# Reviewing a minibinder for an RNA 2',3'-cyclic phosphodiesterase

The target, possibly a single domain of this Methanomassiliicoccales enzyme: MRVTPLNQLHITLSFLGDVDTDRIPKICSELKLAFKDVGSFHLSVKGLGAFPNERHARIIWMGIEDGDVLASCAKIIERTLKRIGIRHDKKEFTPHITIARAKDVVYISRIIDDHRDDEFLNFDCSSINVMKSVLKPTGAEHSVICTIPLKQNV

The 93-residue starting binder: GAPEQTINIMDNLAGSSRSARRFARTARRMQRLVKGAARRTAAANGGHPPPLSRAELEEGIRSLAYMRDNLAFSADDNALIEEMLRDHRRKLQ

In silico complex, binder last:
């Protein structure tokens, strides 16, 4: 079992895959415009879970309570990418924070049951990022390409 | 591997903010609990996780393929899903 390095914890909103480097500045500028009037929002990290399920756990995660605001952000991203002609896979949004990964199935149903309703963190989200990820034998190497600020609430 | 792009939230989850430090302590606690469970399962099977049956491998392929095709994941999670699909298919041969 490999745990996620604490400095790499994140919520994925969209997976773009391998996008031509020439398209990245347009993606960044159009997302900044699309999110210009989207306000900072509150998030609650709640509950422990697993994919595909707790009996066959492979990806162990912490959940997000009330993902409607994140789903709205994902829809804005989808519309923006479609408008500028960026091909991307249309996938169901399931907000989560991966904390550990297992190559073999692990028995963790009791731990998931004990922590299914735990409230771990509340915070305000004030930006989203376009990330470049390079997979290494030791894990992914992440770098921020651009940061999309959200409107500050008064 | 080839670079891949994602759009994510890392603010207040990772880094040096007060919120990120609080979350790190809780995440580390949960990671320790999950690793402990994995070690107990391996210890009960001579230091190795139990092998999957043919039926479990087939169900695993179906669920992993569903995850790959229908759910949004990070580059790390997608790489793991693909590795597990290759491993399960190899074990059925």
């Amino acid at each position: 079992m490999r745990v996620t390095p604490l400095n790499q914890l994140h919520i994925t909103l969209s997976f773009l895959g391998d996008v031509d480097t020439d398209r990245i500045p347009k993606i960044c500028s159009e997302l900044k415009l699309a999110f210009k009037d989207v306000g900072s929002f509150h998030l609650s990290v709640k509950g422990l879970g697993a994919f595909p399920n707790e009996r066959h756990a492979r990806i162990i995660w912490m959940g997000i309570e009330d993902g409607d605001v994140l789903a709205s952000c994902a829809k804005i991203i989808e519309r923006t990418l479609k408008r500028i002609g960026i091909r991307h896979d249309k996938k169901e949004f399931t907000p989560h924070i991966t904390i550990a990964r297992a190559k073999d199935v692990v028995y963790i149903s009791r731990i998931i049951d004990d922590h299914r309703d735990d409230e771990f963190l509340n915070f305000d989200c004030s930006s989203i990022n376009v990330m470049k990820s390079v997979l290494k034998p030791t894990g992914a190497e992440h770098s921020v390409i651009c940061t999309i600020p959200l409107k500050q609430n008064v | 591997g080839a670079p891949e792009q994602t759009i994510n939230i890392m603010d207040n989850l990772a880094g040096s903010s007060r919120s990120a430090r609080r979350f790190a302590r809780t995440a580390r606690r949960m990671q320790r609990l999950v690793k402990g469970a994995a070690r107990r399962t391996a210890a009960a099977n001579g230091g190795h996780p139990p092998p999957l049956s043919r039926a479990e491998l087939e169900e695993g392929i179906r669920s992993l393929a569903y995850m790959r095709d229908n759910l949004a994941f990070s580059a790390d999670d997608n790489a793991l899903i693909e590795e597990m699909l290759r491993d399960h298919r190899r074990k059925l041969q």

The binder's N-terminal strand runs between target segments 11–17 and 129–135. Helix 1 meets target F123, helix 2 crosses a largely hydrophobic surface including M62, I111 and F120, and helices 3 and 4 reach F51, R58 and R101. Every structure and outcome here reflects a prediction model's view of the interface, with nothing measured in a lab. Each design is made from the incumbent, the best so far, and compared with it.

## E4→R/L13→I/E83→D

Binder E4 pairs with the target's S133 backbone, binder L13 rests against target I97 and F123, and binder E83 forms a salt bridge with target K103. Once these replacements are made, the predicted interaction is about as strong as the incumbent's, and they are not kept.

R4 finds a salt bridge with target D20, I13 keeps its hydrophobic neighbors, and the shorter D83 has no stable partner. Gains and losses may cancel.

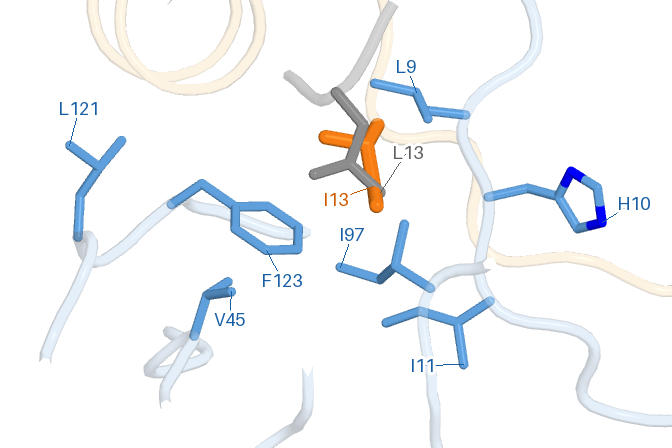
L13→I near target L9, I11, I97 and F123, with the old side chain gray, the new one orange and target residues blue. Here and below, any dashes link polar atoms that lie close in one sampled model; some don't hold up in repeat predictions, and the text doesn't count them.

## D76→K

Binder D76, in helix 4, forms a salt bridge with target R101. After D76→K, the predicted affinity is about the same, so the incumbent stays.

K76 still lies against that arginine despite their like charges, suggesting that this salt bridge contributes little.

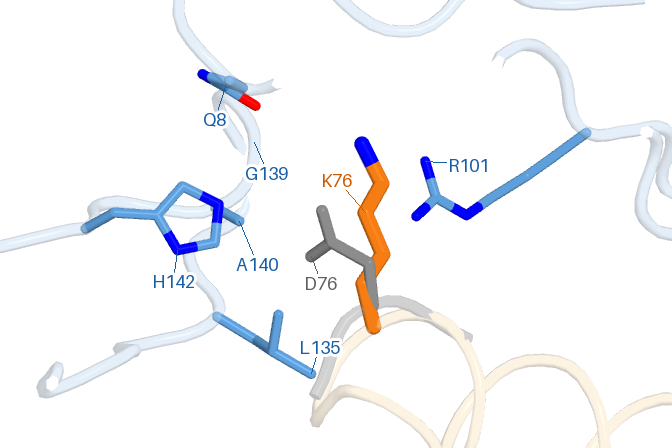
D76→K near target R101, A140 and H142.

## P3→I

Binder P3, early in the strand, contacts target K132 and V134. P3→I likely makes a tighter binder, and this design becomes the incumbent.

I3 pairs with the target's V19 backbone and touches T21, I24 and K132. Isoleucine favors strands and has the backbone NH that proline lacks, which probably helps extend the pairing.

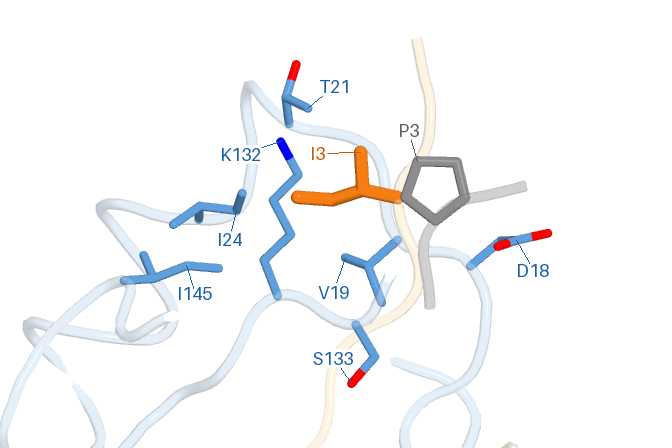
P3→I near target V19, T21, I24 and K132.

## E4→Q/L33→I/F73→L

Binder E4 pairs with target S133, binder L33 touches target I111 and H115, and binder F73 sits among target F51, I59 and H96. Once all three are replaced, the modelled interaction is undermined, and the design is dropped.

Q4 keeps the pairing, but I33 loses target H115 and L73 only grazes the target. Lost packing at either position could be responsible.

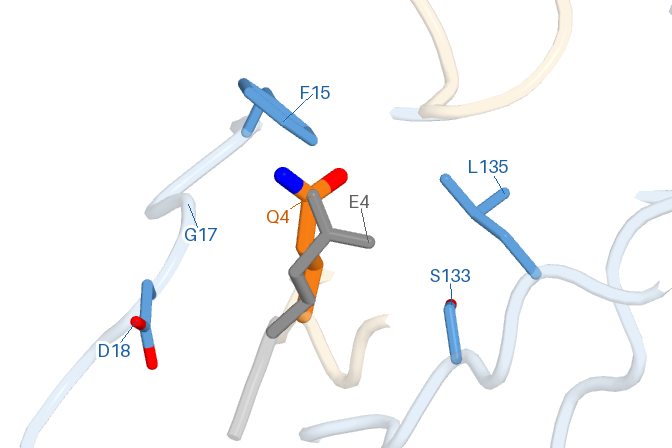
E4→Q near target F15, G17 and S133.

## Q5→I

Binder Q5 pairs with the backbone of target L16 and G17 and touches I24. After Q5→I, the predicted affinity is higher, and the replacement is carried forward.

The strand slides by two residues. I5 now pairs with target L13 and S14 and contacts I77 and V130, roughly where binder I7 had been, while binder I3 takes over target L16 and G17. Isoleucine probably suits this hydrophobic position better than a polar amide would, favoring the new register.

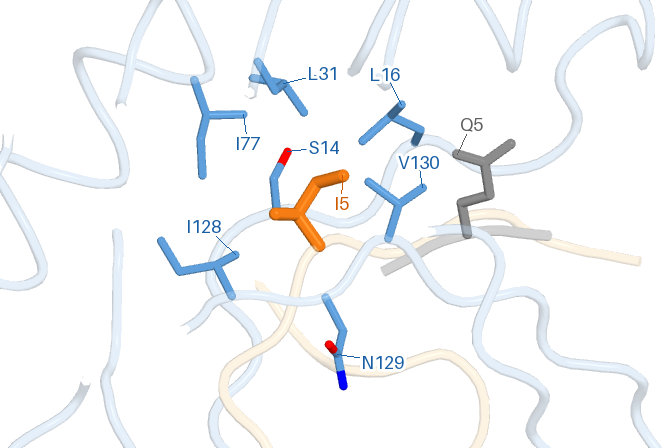
Q5→I near target S14, I77 and V130, with the old binder superimposed on the new pose.

## I5→N/R28→M/L71→N

Binder I5 contacts target I77 and V130, binder R28 touches target L6, and binder L71 touches target E92. Together the replacements likely make a looser binder, and the incumbent stands.

The pose shifts, returning position 5 to target L16 and G17. M28 keeps its contact, and N71 hydrogen-bonds to target T94. A polar residue at 5 fits the return to the earlier register, though its effect is not isolated.

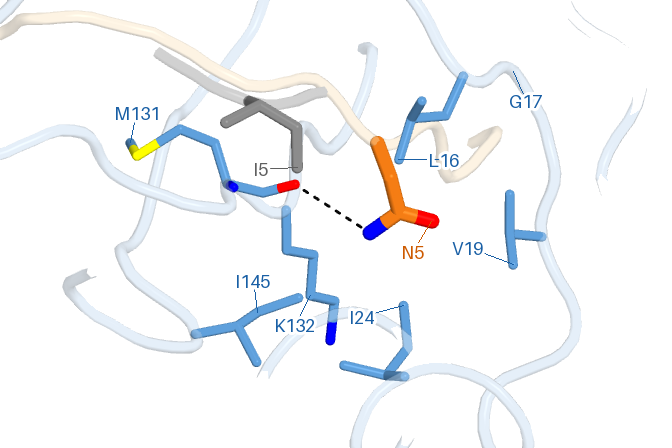
I5→N near target L16, G17 and M131, with the old binder superimposed on the new pose.

## D77→K

Binder D77 hydrogen-bonds to target H96 and T98 and forms a salt bridge with R101. Once D77→K is made, the predicted interaction is weakened, so the aspartate stays.

K77 keeps a bond to target T98 but loses the one to H96 and brings positive charge close to R101. Position 77 seems less tolerant of charge reversal than 76, perhaps because it belongs to a hydrogen-bond network.

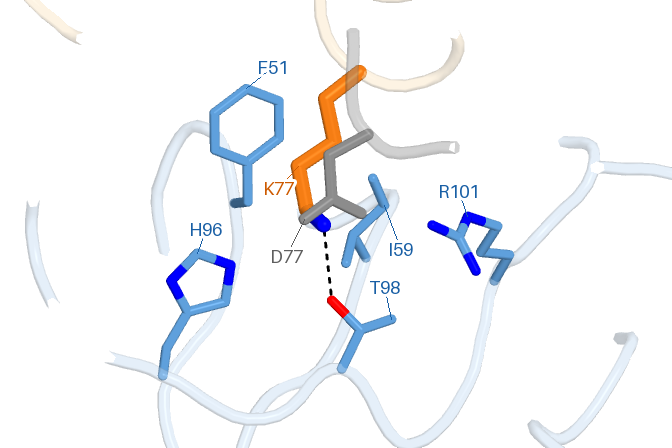
D77→K near target H96, T98 and R101.

## N12→Q/A27→V/T41→L

Binder N12 hydrogen-bonds to target S126 and S127, binder A27 scarcely reaches the target, and binder T41 bonds to the target's Y107 backbone. After these replacements, the computed affinity is essentially unchanged, and none is kept.

Q12 makes similar bonds, V27 reaches target L6, L9 and M62, and L41 loses the hydrogen bond. Added packing may offset that loss.

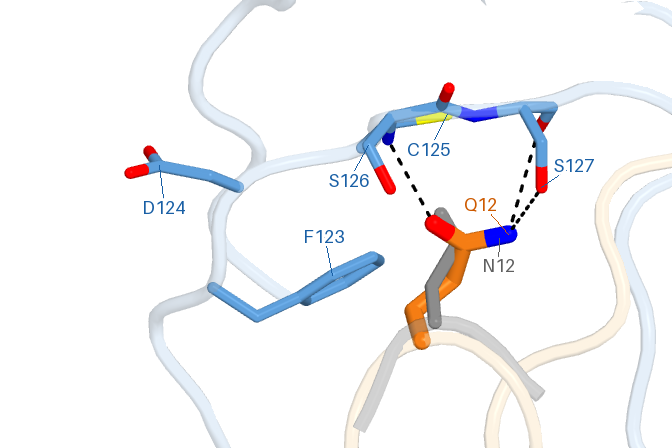
N12→Q near target F123, S126 and S127.

## R40→Y

Binder R40, in helix 2, only brushes target I111. R40→Y likely makes the binder neither tighter nor looser, and the incumbent remains.

Y40 makes similarly faint contact with target Y107, so the position appears peripheral.

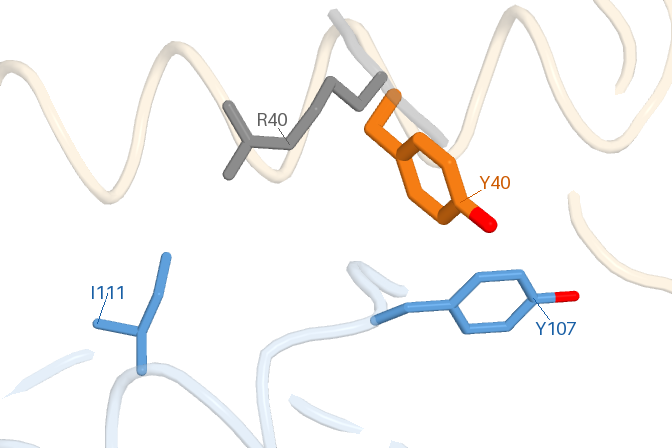
R40→Y near target Y107 and I111.

## I7→V/N70→D/D76→F

Binder I7 touches target L13 and C125, binder N70 pairs with the target's E92 backbone, and binder D76 bonds to target R101, A140 and H142. Once these are replaced, the modelled interaction is weaker, and the design is set aside.

V7 and D70 keep their backbone pairing, while F76 exchanges polar bonds for packing. Since lysine was tolerated at 76 earlier, the missing salt bridge alone is a doubtful explanation. The smaller valine or an added acid near target E92 could also matter.

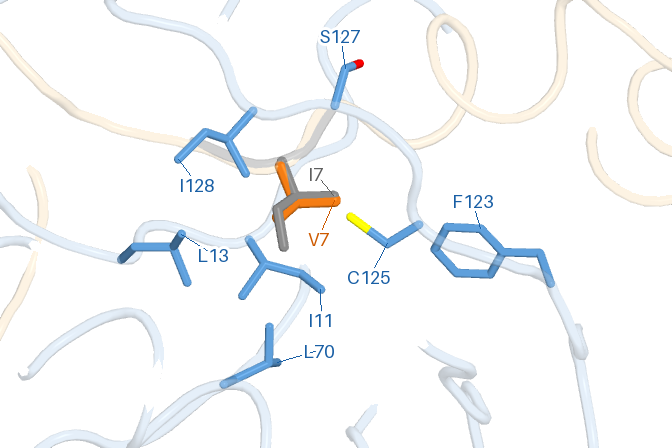
I7→V near target I11, L13 and C125.

## G1→K/S63→Q/S74→H

Binder G1 and S74 hardly touch the target, and binder S63 rests on target P52. After the three replacements, the predicted affinity is lower, so none is retained.

K1 hydrogen-bonds to target V19 and T21, Q63 to target N53, and H74 to target H142. These gains do not explain the decline, though binder D77 does lose its bond to target H96.

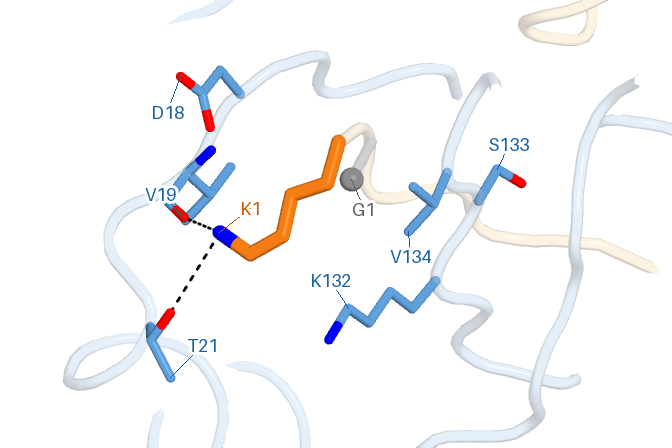
G1→K near target V19, T21 and K132.

## L52→K

Binder L52, in the loop after helix 2, contacts target V105. L52→K likely loosens binding and is discarded.

K52 has no lasting contact, and binder P50 also leaves target V105. The leucine probably holds the loop against this small hydrophobic patch.

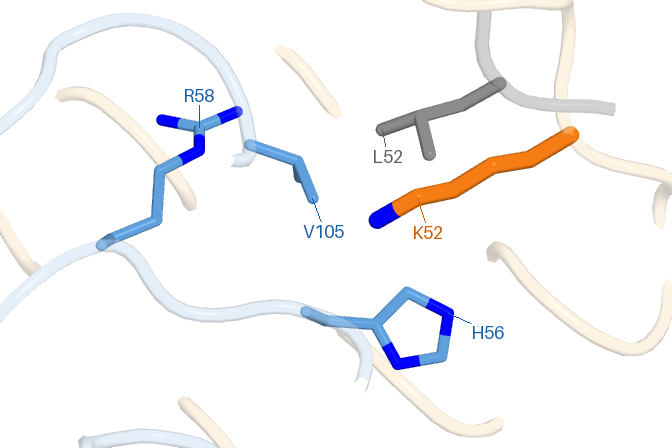
L52→K near target H56, R58 and V105.

## V34→R

Binder V34, in helix 2, sits among target M1, I60 and I108. Once V34→R is made, the computed interaction is undermined, and valine stays.

R34 bonds to the target's M1 backbone but loses I108, and nearby helix contacts disappear. A long, charged side chain probably fits this nonpolar pocket poorly.

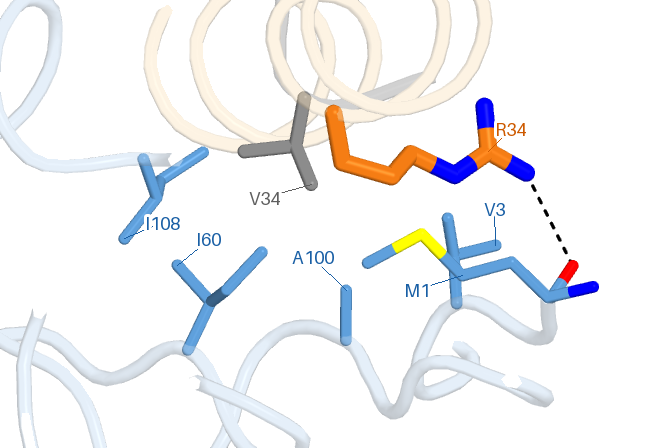
V34→R near target M1, I60 and I108.

## Q31→V

Binder Q31 touches target V3 and I99 and hydrogen-bonds to the backbone of target T4 and I99. After Q31→V, the expected affinity is about the same, and the incumbent holds.

V31 keeps only the contact with target V3, so those hydrogen bonds appear dispensable.

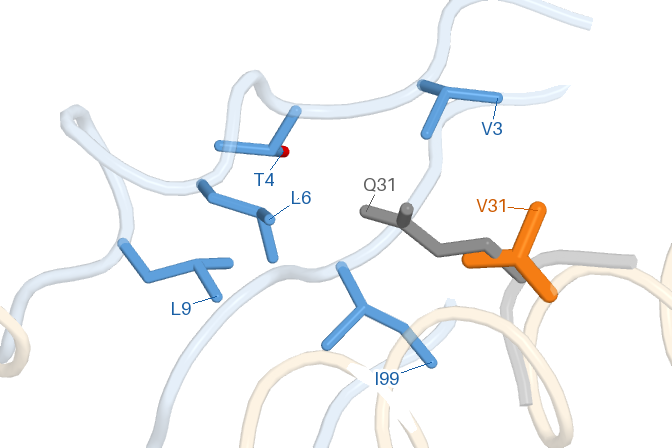
Q31→V near target V3, T4 and I99.

## I3→P/M30→Q/K35→E

Binder I3 pairs with target L16 and G17, binder M30 contacts target L48, M62, H115 and F120, and binder K35 touches target V3. This combination likely makes a looser binder and is not kept.

P3 retains only target K132, and the strand slips back toward its earlier register. Q30 loses target H115, while E35 keeps its contact. Proline is a plausible cause, given the earlier gain from P3→I, but the other replacements may contribute.

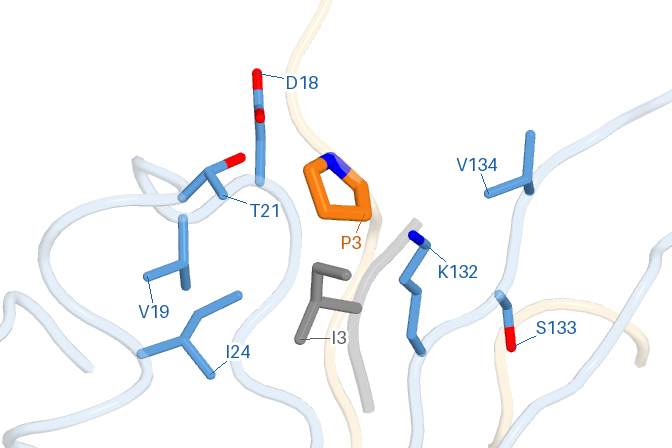
I3→P near target V19, I24 and K132, with the old binder superimposed on the new pose.

## N12→Q/L33→E/M84→Q

Binder N12 bonds to target S126 and S127, binder L33 touches target I111 and H115, and binder M84 rests on target R58. Once these replacements are made, the predicted interaction is strengthened, and the design becomes the incumbent.

Q12 bonds as it did earlier. E33 keeps both contacts and adds a hydrogen bond to target H115, while Q84 bonds to target R58 and touches K103. Matching polar groups to these polar target residues may help, but no single replacement can be credited.

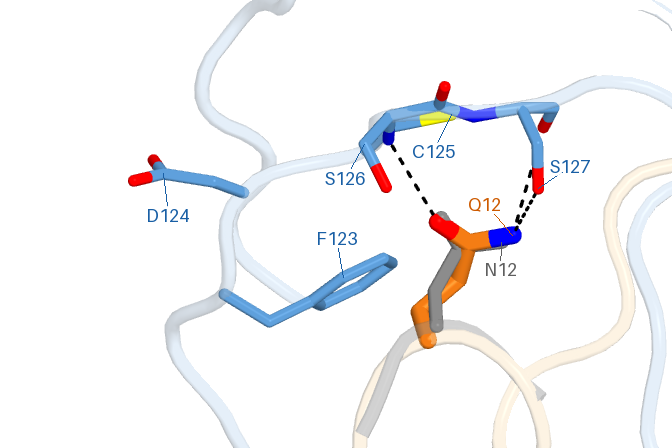
N12→Q near target F123, C125, S126 and S127.

## The resulting design

The best design carries P3→I/Q5→I/N12→Q/L33→E/M84→Q: GAIEITINIMDQLAGSSRSARRFARTARRMQREVKGAARRTAAANGGHPPPLSRAELEEGIRSLAYMRDNLAFSADDNALIEEQLRDHRRKLQ

Its modelled interface is confident, and it is predicted to bind far better than the starting design.

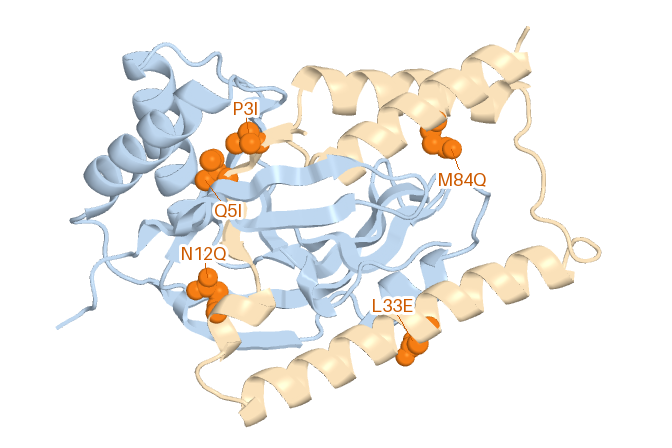
The whole final complex, with the target pale blue, the binder pale orange and side chains that differ from the start as orange spheres.

## What the predictions favor

The clearest preference is for isoleucine at binder positions 3 and 5, in a strand paired with target L13, S14, L16 and G17. Proline at 3 and polar amides at 5 are best avoided.

The predictions also favor binder V34 in the target's M1, I60 and I108 pocket, binder L52 against target V105, and binder D77 beside target H96, T98 and R101. Positive replacements fare worse at all three. Binder I7, M30 and F73 seem worth keeping, and E33 and Q84 look useful opposite target H115 and R58, though all that evidence comes from combined replacements.

Binder positions 31, 40 and 76 each tolerate the single replacement tried. Extra hydrogen bonds alone do not reliably improve predicted binding, so strand pairing and hydrophobic fit deserve priority.